User: I have a nanobody (VHH) placed against a nuclear transport factor 2 family protein from Nocardioides, and I want to learn what improves it.
Target: MTDLPPDLLPDLPPVVAAYVAADAGTDLDAFVALFAETAVVVDDGRTFSGREGVRSWKAQTTSEFTYETSLVSHERLAAGQHRVVGHLTGDFPGGEVDLTYTFVIAEEVIERLEIDA
Starting nanobody: QVQLVESGGGLVQAGGSLRLSCAASGNIRSIKVMGWYRQTPGSQRELVATIMFTRNNDAGNTNYVDSVKGRFTISGDNAKNTVYLQMSSLKPEDTAVYYCNLVSLNISVGRSDEYWGQGTQVTVSS

In silico complex, binder last:
Amino acid sequence: MTDLPPDLLPDLPPVVAAYVAADAGTDLDAFVALFAETAVVVDDGRTFSGREGVRSWKAQTTSEFTYETSLVSHERLAAGQHRVVGHLTGDFPGGEVDLTYTFVIAEEVIERLEIDA
Amino acid sequence: QVQLVESGGGLVQAGGSLRLSCAASGNIRSIKVMGWYRQTPGSQRELVATIMFTRNNDAGNTNYVDSVKGRFTISGDNAKNTVYLQMSSLKPEDTAVYYCNLVSLNISVGRSDEYWGQGTQVTVSS
């Protein structure tokens, strides 16, 4: 589970924490349930639309390498729109990387997620 | 589909220099590790040098095998998906086929895709 310094990430939406926890787990149904029926994921410019798109995207997950995610910053961009930076460490080439997540959240579900590095 | 195009190999005298280039094209993810491996007949490919790029780190993080530290320099142009290996103070034991390598990382789902160039011969004569 990711530990967050209290003074760096105030008011992090609960669904973002749920996303990180579900991403680390193996329950695909629980992961997809975090997203709106019409949600969109954009992962490095690649678009996955709707719950079926999100499921297809997450189903690509393999055990090729493992990683841990530490959320290191959070910026509220607008109502319901959040930029979060995660620092990932693991046994992948390079061993560490920062990912930027831009969440659009409404009614406690993710409407849109964009992931960039 | 990703393609790697290598250039710069050849024959050189011991103590000399060569510069290898490798340009990648195709559908390449923003997080990638590019580099060079080398191989002699009957052996496994050996890491020579790598450089890791992201959209936010154009300078790249480098890694070298000990036997080339101080003699070889890896660099790259992230905007062009191109990597270079400047080889100096070459020794006969550097003789090998040098292969460009690209590992495209989809960290979000724990996957990588690996691509190799055709290889370019470097021969260092004494």
Residues are counted sequentially along each chain, not by an antibody scheme. How does the starting design sit?

Model: All three of its CDR loops touch the target. In CDR1, Arg29 forms salt bridges with the target's Asp43 and Asp44, and Ser30 hydrogen-bonds to Asp44. In CDR2, Arg55 pairs with the target's Asp44 and Asp116, while Met52 rests on Gly94 and Val97. In CDR3, Ile107 sits among Phe65, Phe92, Val97 and Leu99, and the loop's backbone hydrogen-bonds to Thr62, Glu64 and Tyr67. Everything said here about structure or binding is read from computed models; nothing has been measured.

User: Take Val33Ile/Thr54Ser first. How does that variant do?

Model: It comes out level with the starting design in the prediction, so the starting design remains the incumbent. Residue 33, in CDR1, touches the target's Pro93 as valine and still does as isoleucine. Thr54, in CDR2, rests on Ala117 near the target's C-terminal end, and the smaller serine hardly reaches it. Asn56 also loses its backbone pairing with Ala117. The calculation seems to tolerate this thinner contact, though the pair can't show what each swap does.

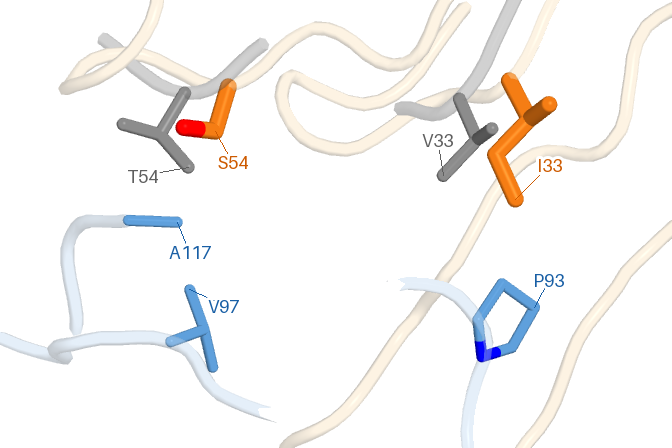
Val33Ile/Thr54Ser near the target's Pro93, Val97 and Ala117, with the old side chains in gray, the new ones in orange and the target's residues in blue. Each close-up shows one of several predicted models, with close polar atoms joined by dashes; the discussion ignores those that don't recur across predictions.

User: And Val33Ile alone?

Model: The calculation neither favors nor disfavors it, and the incumbent stays. Ile33 keeps the contact with the target's Pro93. Nearby, Arg55 gains a contact with Ala117 while Asn56 loses its backbone pairing there. Both side chains are nonpolar, which probably explains why the extra size changes little.

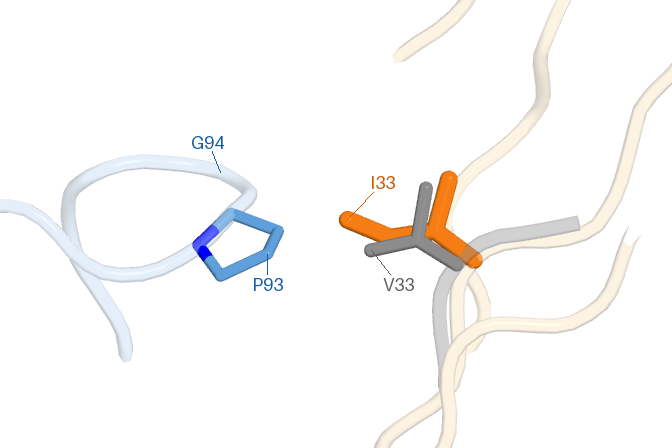
Val33Ile beside the target's Pro93 and Gly94.

User: What happens with Arg29Phe?

Model: This variant comes out ahead in the prediction and becomes the incumbent. Arg29 gives up its salt bridges with the target's Asp43 and Asp44, but it also sat close to Arg46, which carries the same charge. Phe29 still lies against Arg46, now without a charge of its own, and relief from that repulsion may help offset the lost salt bridges. Elsewhere, Asn106 gains a hydrogen bond to Asp43 and Ile107 reaches Tyr67, while Asn27 loses its hydrogen bond to Arg46.

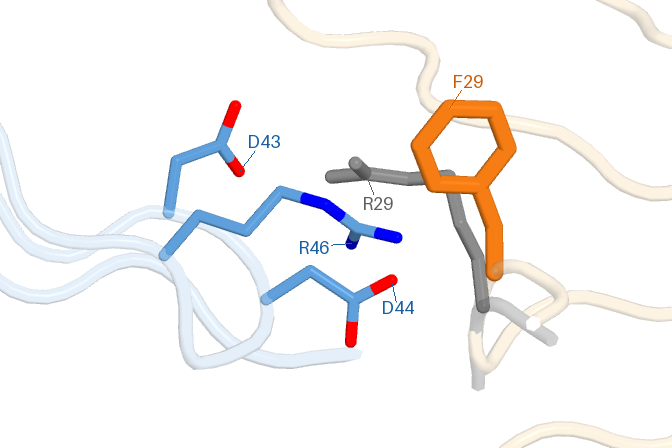
Arg29Phe near the target's Asp43, Asp44 and Arg46.

User: Next, Gly110Arg, with Phe29 in place?

Model: It is favored by the calculation, so Arg110 is carried forward with Phe29. Gly110, in CDR3, offers only a backbone hydrogen bond to the target's Thr62. Arg110 keeps that bond and adds a salt bridge with Asp23, a side-chain hydrogen bond to Asp23's backbone, another hydrogen bond to Tyr67, and contacts with Thr61, Phe65 and Tyr67. Lys58 is a like-charged neighbor, but the pairing with Asp23 probably outweighs it.

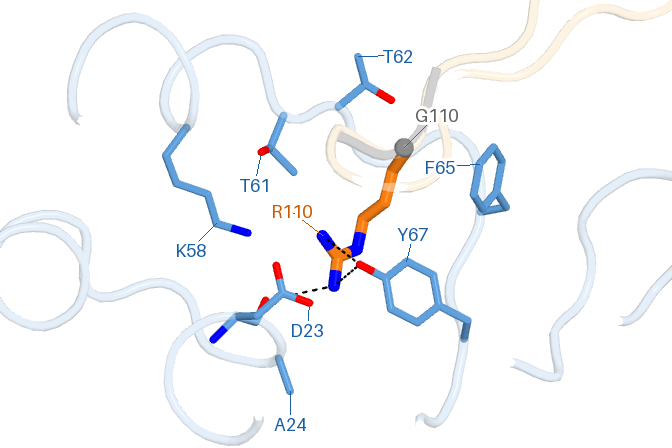
Gly110Arg near the target's Asp23, Ala24, Lys58, Thr61, Thr62, Phe65 and Tyr67.

User: How about Val33Met?

Model: No real difference appears in the prediction, and the incumbent is unchanged. Met33 touches the target's Pro93 just as Val33 did. Around it, Met52 moves its contact from Val97 to Gly94, and the side chains of Thr54 and Asn56 lose hydrogen bonds to Ala117's backbone. Another nonpolar side chain appears to serve at position 33, despite its greater length.

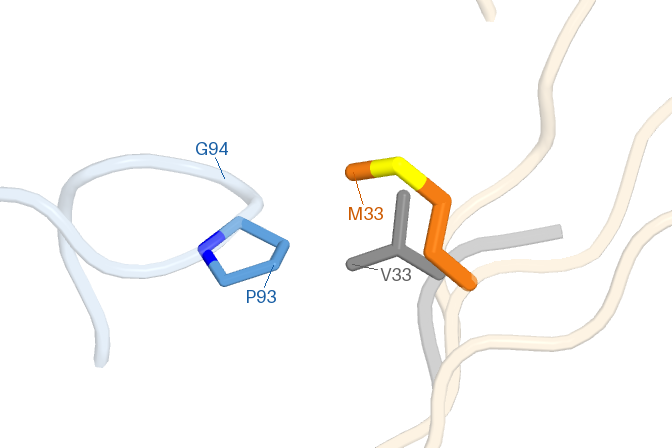
Val33Met beside the target's Pro93 and Gly94.

User: Does Phe29Tyr change anything?

Model: It ranks even with the incumbent, which keeps Phe29. Either aromatic ring lies against the target's Arg46, and tyrosine's added hydroxyl makes no listed contact. That likeness is the probable reason for the tie.

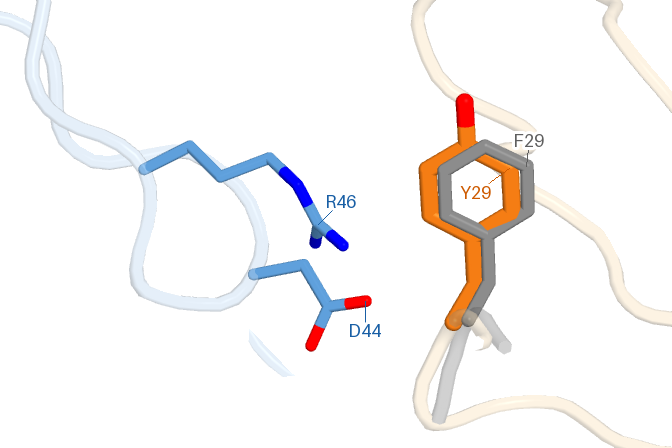
Phe29Tyr near the target's Asp44 and Arg46.

User: Consider Ser30Lys/Arg111Tyr.

Model: This double swap is strongly disfavored by the calculation, and the incumbent stays. Ser30 makes backbone and side-chain hydrogen bonds to the target's Asp44, while Arg111 only skims Thr62, Glu64 and Phe65. The variant has no reliably predicted placement, so its new contacts can't be read. Lysine's charge should suit Asp44 on paper, so the contacts don't explain the collapse, nor show which swap is responsible.

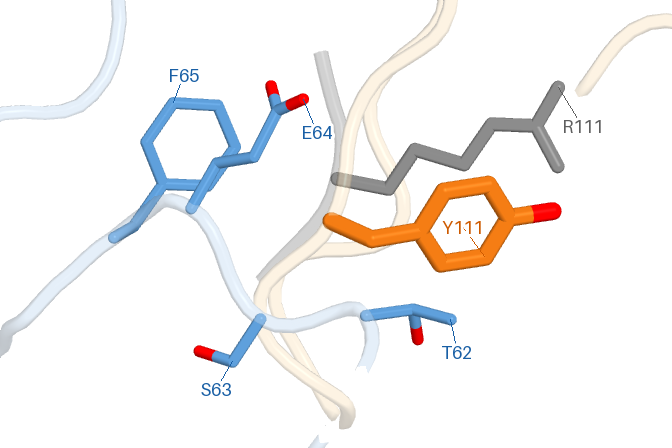
Arg111Tyr near the target's Thr62, Ser63, Glu64 and Phe65.

User: What of Arg55Asn/Ser108Trp?

Model: It falls behind in the prediction, so both original residues stay. In CDR2, Arg55 has salt bridges with the target's Asp44 and Asp116; Asn55 has only a backbone pairing with Ala117. In CDR3, Trp108 keeps Ser108's hydrogen bond to Asp43 and spreads over Asp43, Asp44, Trp57, Leu99 and Ile115. The broader contact doesn't rescue the variant, perhaps because Arg55's charge is missed, but the two effects can't be separated.

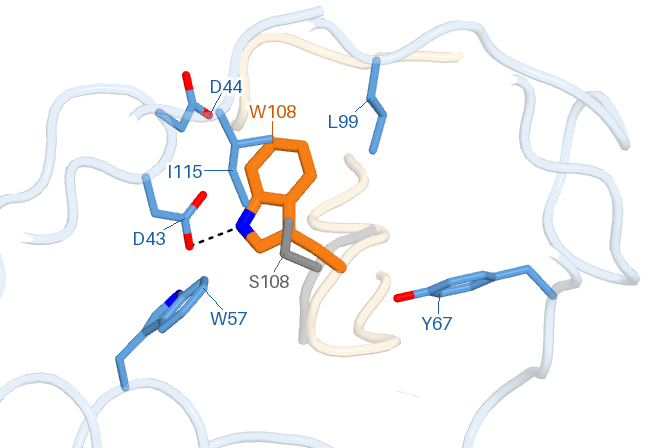
Ser108Trp near the target's Asp43, Asp44, Trp57, Tyr67, Leu99 and Ile115.

User: Try Val109Leu.

Model: The result is a tie, and Val109 remains in the incumbent. Val109, in CDR3, touches the target's Gln60 and pairs backbone to backbone with Thr62. Leu109 keeps both and adds Trp57 and Thr61. Meanwhile Val33 loses Pro93, and Thr54 loses its side-chain hydrogen bond to Ala117's backbone. The larger side chain's gains may simply be balanced by these losses.

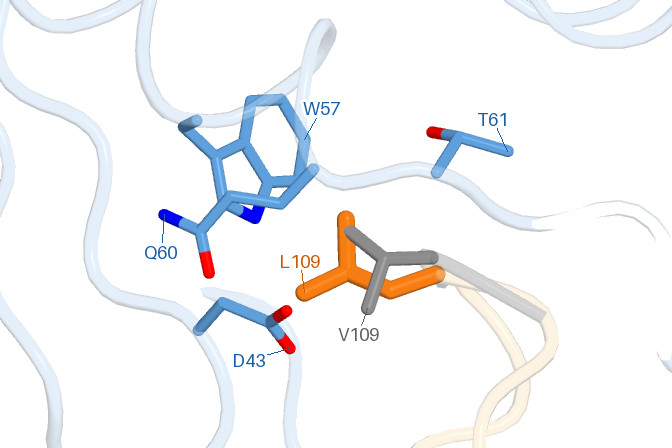
Val109Leu near the target's Asp43, Trp57, Gln60 and Thr61.

User: Then Asn56Thr/Asn57Val?

Model: The prediction places it level with the incumbent, which is kept. Asn56, in CDR2, pairs with the backbone of the target's Ala117, adds a side-chain hydrogen bond there and rests on the same residue. Thr56 hardly touches it, and residue 57 has no lasting target contact in either form. The contacts don't explain why so much can be lost at Ala117 without a penalty.

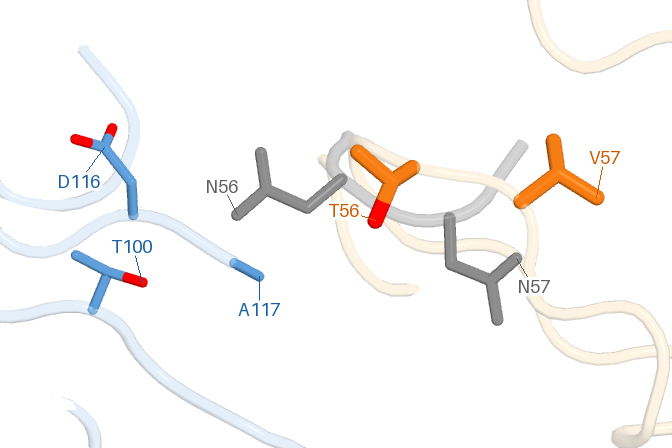
Asn56Thr/Asn57Val near the target's Thr100, Asp116 and Ala117.

User: Now Ser30Glu/Phe53Leu.

Model: The pair comes out ahead in the prediction, so Glu30 and Leu53 join Phe29 and Arg110 in the incumbent. Ser30's side-chain hydrogen bond to the target's Asp44 is gone, though the backbone bond remains. Glu30 lies against Asp44 despite the matching negative charge. Phe29 shifts from Arg46 to Asp44, and Arg55 loses its salt bridge with Asp44. Residue 53 has no steady target contact before or after. These contacts don't account for the gain, and the swaps share the credit unresolved.

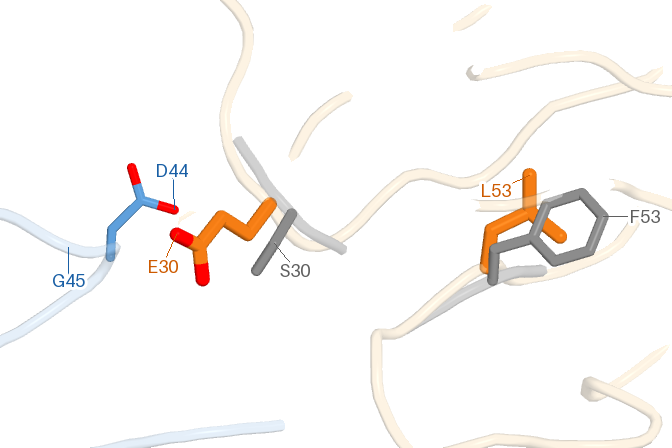
Ser30Glu/Phe53Leu near the target's Asp44 and Gly45.

User: What does Ile107Gly do?

Model: It drops far behind in the prediction, and Ile107 stays. That CDR3 side chain fills a greasy patch formed by the target's Phe65, Tyr67, Phe92, Val97 and Leu99. Gly107 leaves all five and offers a backbone hydrogen bond to Asp43. Losing so much nonpolar contact is the likely reason, even though Leu105 and Val109 now reach Phe92.

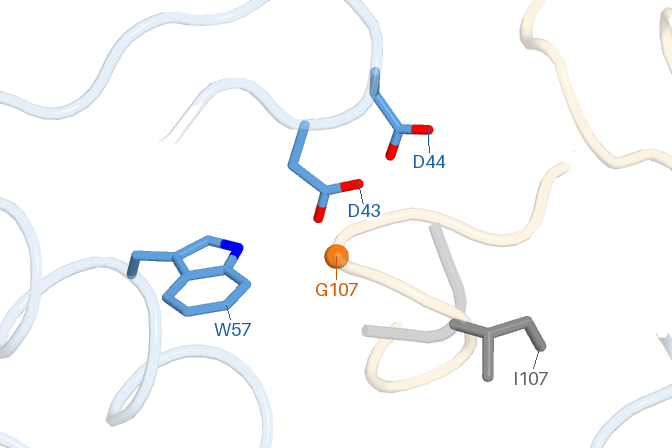
Ile107Gly, with the old binder laid onto the new pose, near the target's Asp43, Asp44 and Trp57.

User: And Leu105Pro?

Model: This one is heavily disfavored by the calculation, so Leu105 remains. In the incumbent, Leu105 sits in CDR3 against the target's Pro93. With proline, the model no longer settles on a dependable placement. Without one, the contacts can't say why.

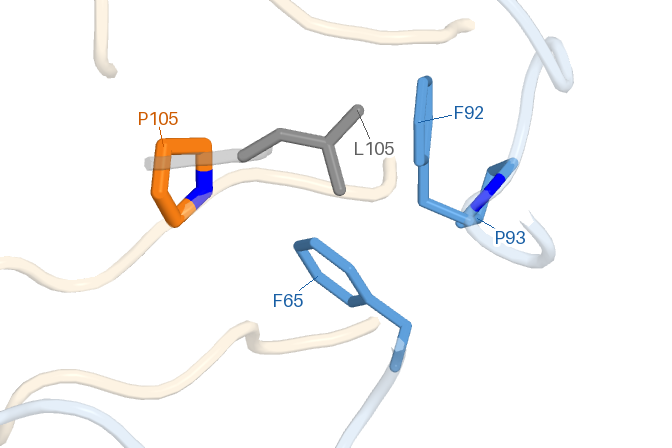
Leu105Pro, with the variant laid onto the earlier design's pose, near the target's Phe65, Phe92 and Pro93.

User: How does Glu30Ser/Arg110Gly fare?

Model: It lands far behind in the prediction, and the incumbent keeps both residues. Ser30 regains a hydrogen bond to the target's Asp44 in place of glutamate's close like charge. Gly110 retains the backbone bond to Thr62 but loses the salt bridge with Asp23 and the contacts with Thr61, Phe65 and Tyr67. Losing Arg110's charge and reach may drive the drop, but this pair alone can't prove it.

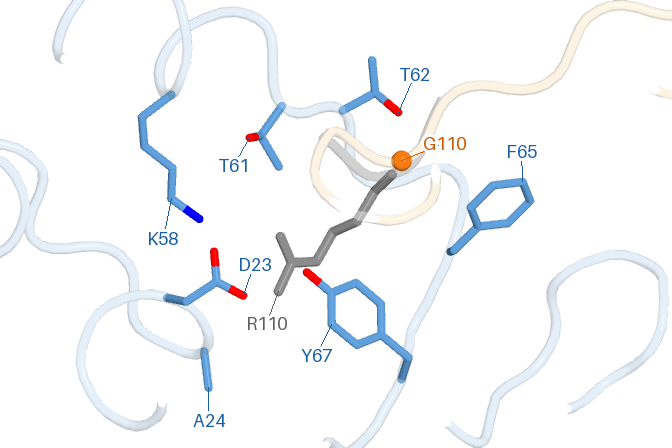
Arg110Gly near the target's Asp23, Ala24, Lys58, Thr61, Thr62, Phe65 and Tyr67.

User: Val33Ile, on this newer background?

Model: It is a draw, and Val33 stays. Ile33 again touches the target's Pro93, while Val109 loses its contact with Trp57. As before, one nonpolar side chain seems to replace another without much effect.

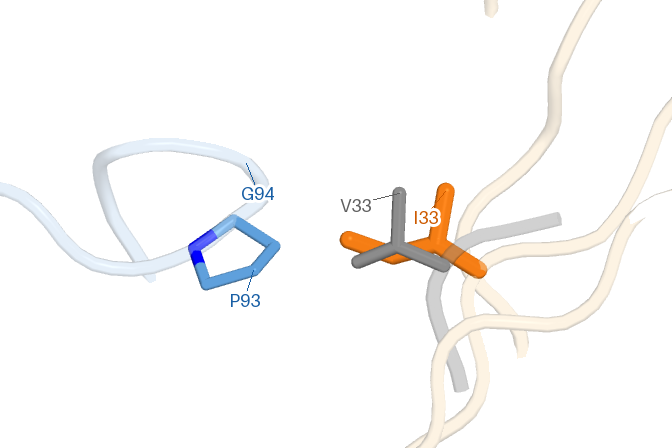
Val33Ile on the newer background, beside the target's Pro93 and Gly94.

User: Arg110Gly by itself?

Model: The calculation strongly disfavors it, so Arg110 stays. With Glu30 untouched, the variant still loses the salt bridge and side-chain hydrogen bond to the target's Asp23, plus the contacts with Thr61, Phe65 and Tyr67. Only the backbone bond to Thr62 survives at this position. This swap is therefore enough by itself for a large predicted loss, probably because glycine has neither the charge nor the reach.

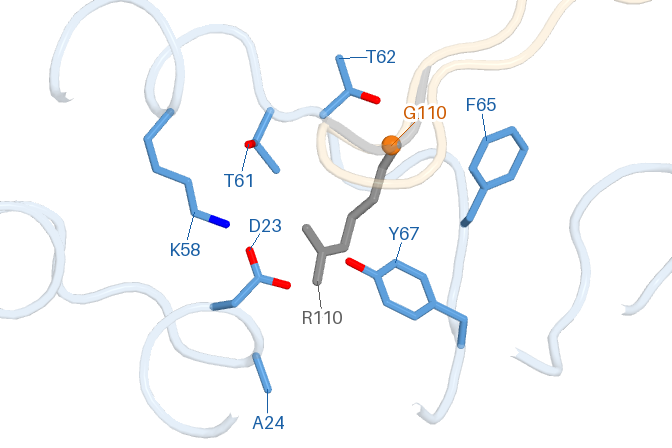
Arg110Gly alone, near the target's Asp23, Ala24, Lys58, Thr61, Thr62, Phe65 and Tyr67.

User: Phe29Tyr on this background?

Model: Nothing separates it from the incumbent in the prediction, and Phe29 is retained. Both rings rest on the target's Asp44, where the Phe29 of the earlier background lay on Arg46. The shared aromatic character probably matters more than the hydroxyl.

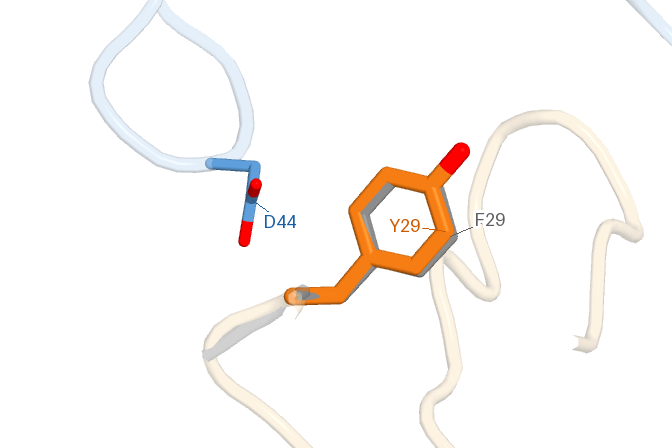
Phe29Tyr on the newer background, near the target's Asp44.

User: And Met52His?

Model: It comes out behind in the prediction, so Met52 stays. Met52, in CDR2, rests on the target's Val97. His52 loses that contact and only grazes Glu96, while Val109 loses Trp57. Histidine's greater polarity is probably a poorer match for Val97.

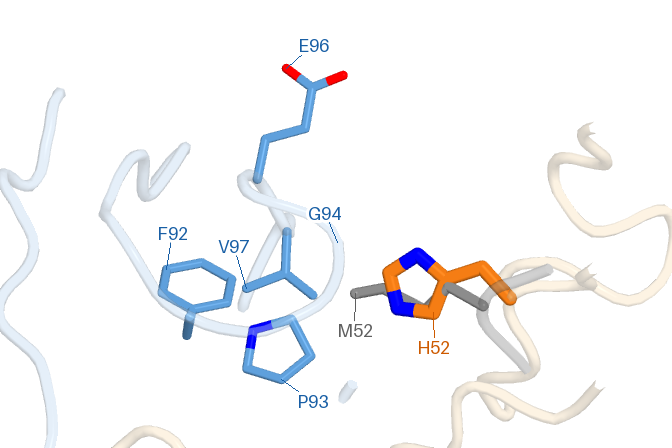
Met52His near the target's Phe92, Pro93, Gly94, Glu96 and Val97.

User: Which design is the overall best, then?

Model: The incumbent that carries Arg29Phe, Gly110Arg and Ser30Glu/Phe53Leu. It comes out far ahead of the starting design in the prediction, with a confidently modelled interface.
Final nanobody: QVQLVESGGGLVQAGGSLRLSCAASGNIFEIKVMGWYRQTPGSQRELVATIMLTRNNDAGNTNYVDSVKGRFTISGDNAKNTVYLQMSSLKPEDTAVYYCNLVSLNISVRRSDEYWGQGTQVTVSS

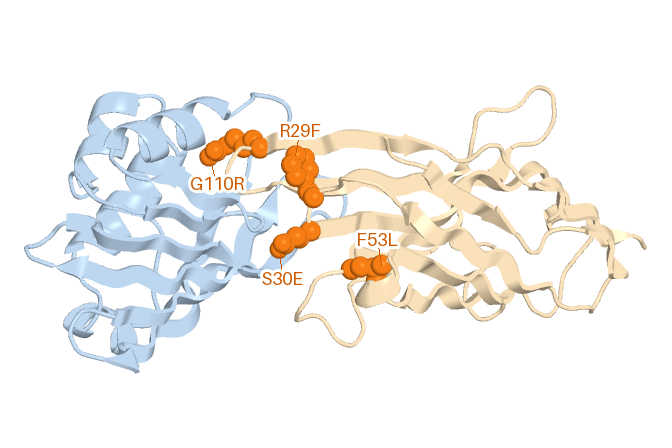
The whole final complex, with the target in pale blue, the binder in pale orange and the side chains that differ from the start as orange spheres.

User: What does this target want from a binder?

Model: The predictions favor a CDR3 that carries most of the interface. Position 107 needs a bulky nonpolar side chain for the patch around the target's Phe65, Phe92, Val97 and Leu99; glycine there is costly. Position 110 wants a long, positively charged side chain that reaches Asp23, and the glycine swap supports this on its own. Leucine is the safe choice at 105, where proline costs the model its placement.

In CDR2, keep a nonpolar residue such as methionine at 52, facing Val97, rather than histidine. Arg55 looks worth keeping for its pairing with Asp116, though its loss was only seen together with Ser108Trp. In CDR1, an uncharged aromatic suits position 29: phenylalanine is predicted to beat arginine, and tyrosine does equally well. Glu30 is favored only in company with Leu53, so its own value is uncertain, as is the harm from Lys30, seen only with Tyr111.

Other positions are forgiving. Valine, isoleucine and methionine are interchangeable at 33, beside Pro93, as are valine and leucine at 109. The paired swap at 56 and 57 costs nothing in the prediction, despite the lost contacts with Ala117. Counting contacts is therefore not enough: the predictions favor filling the nonpolar patch and pairing with Asp23 over simply covering more surface.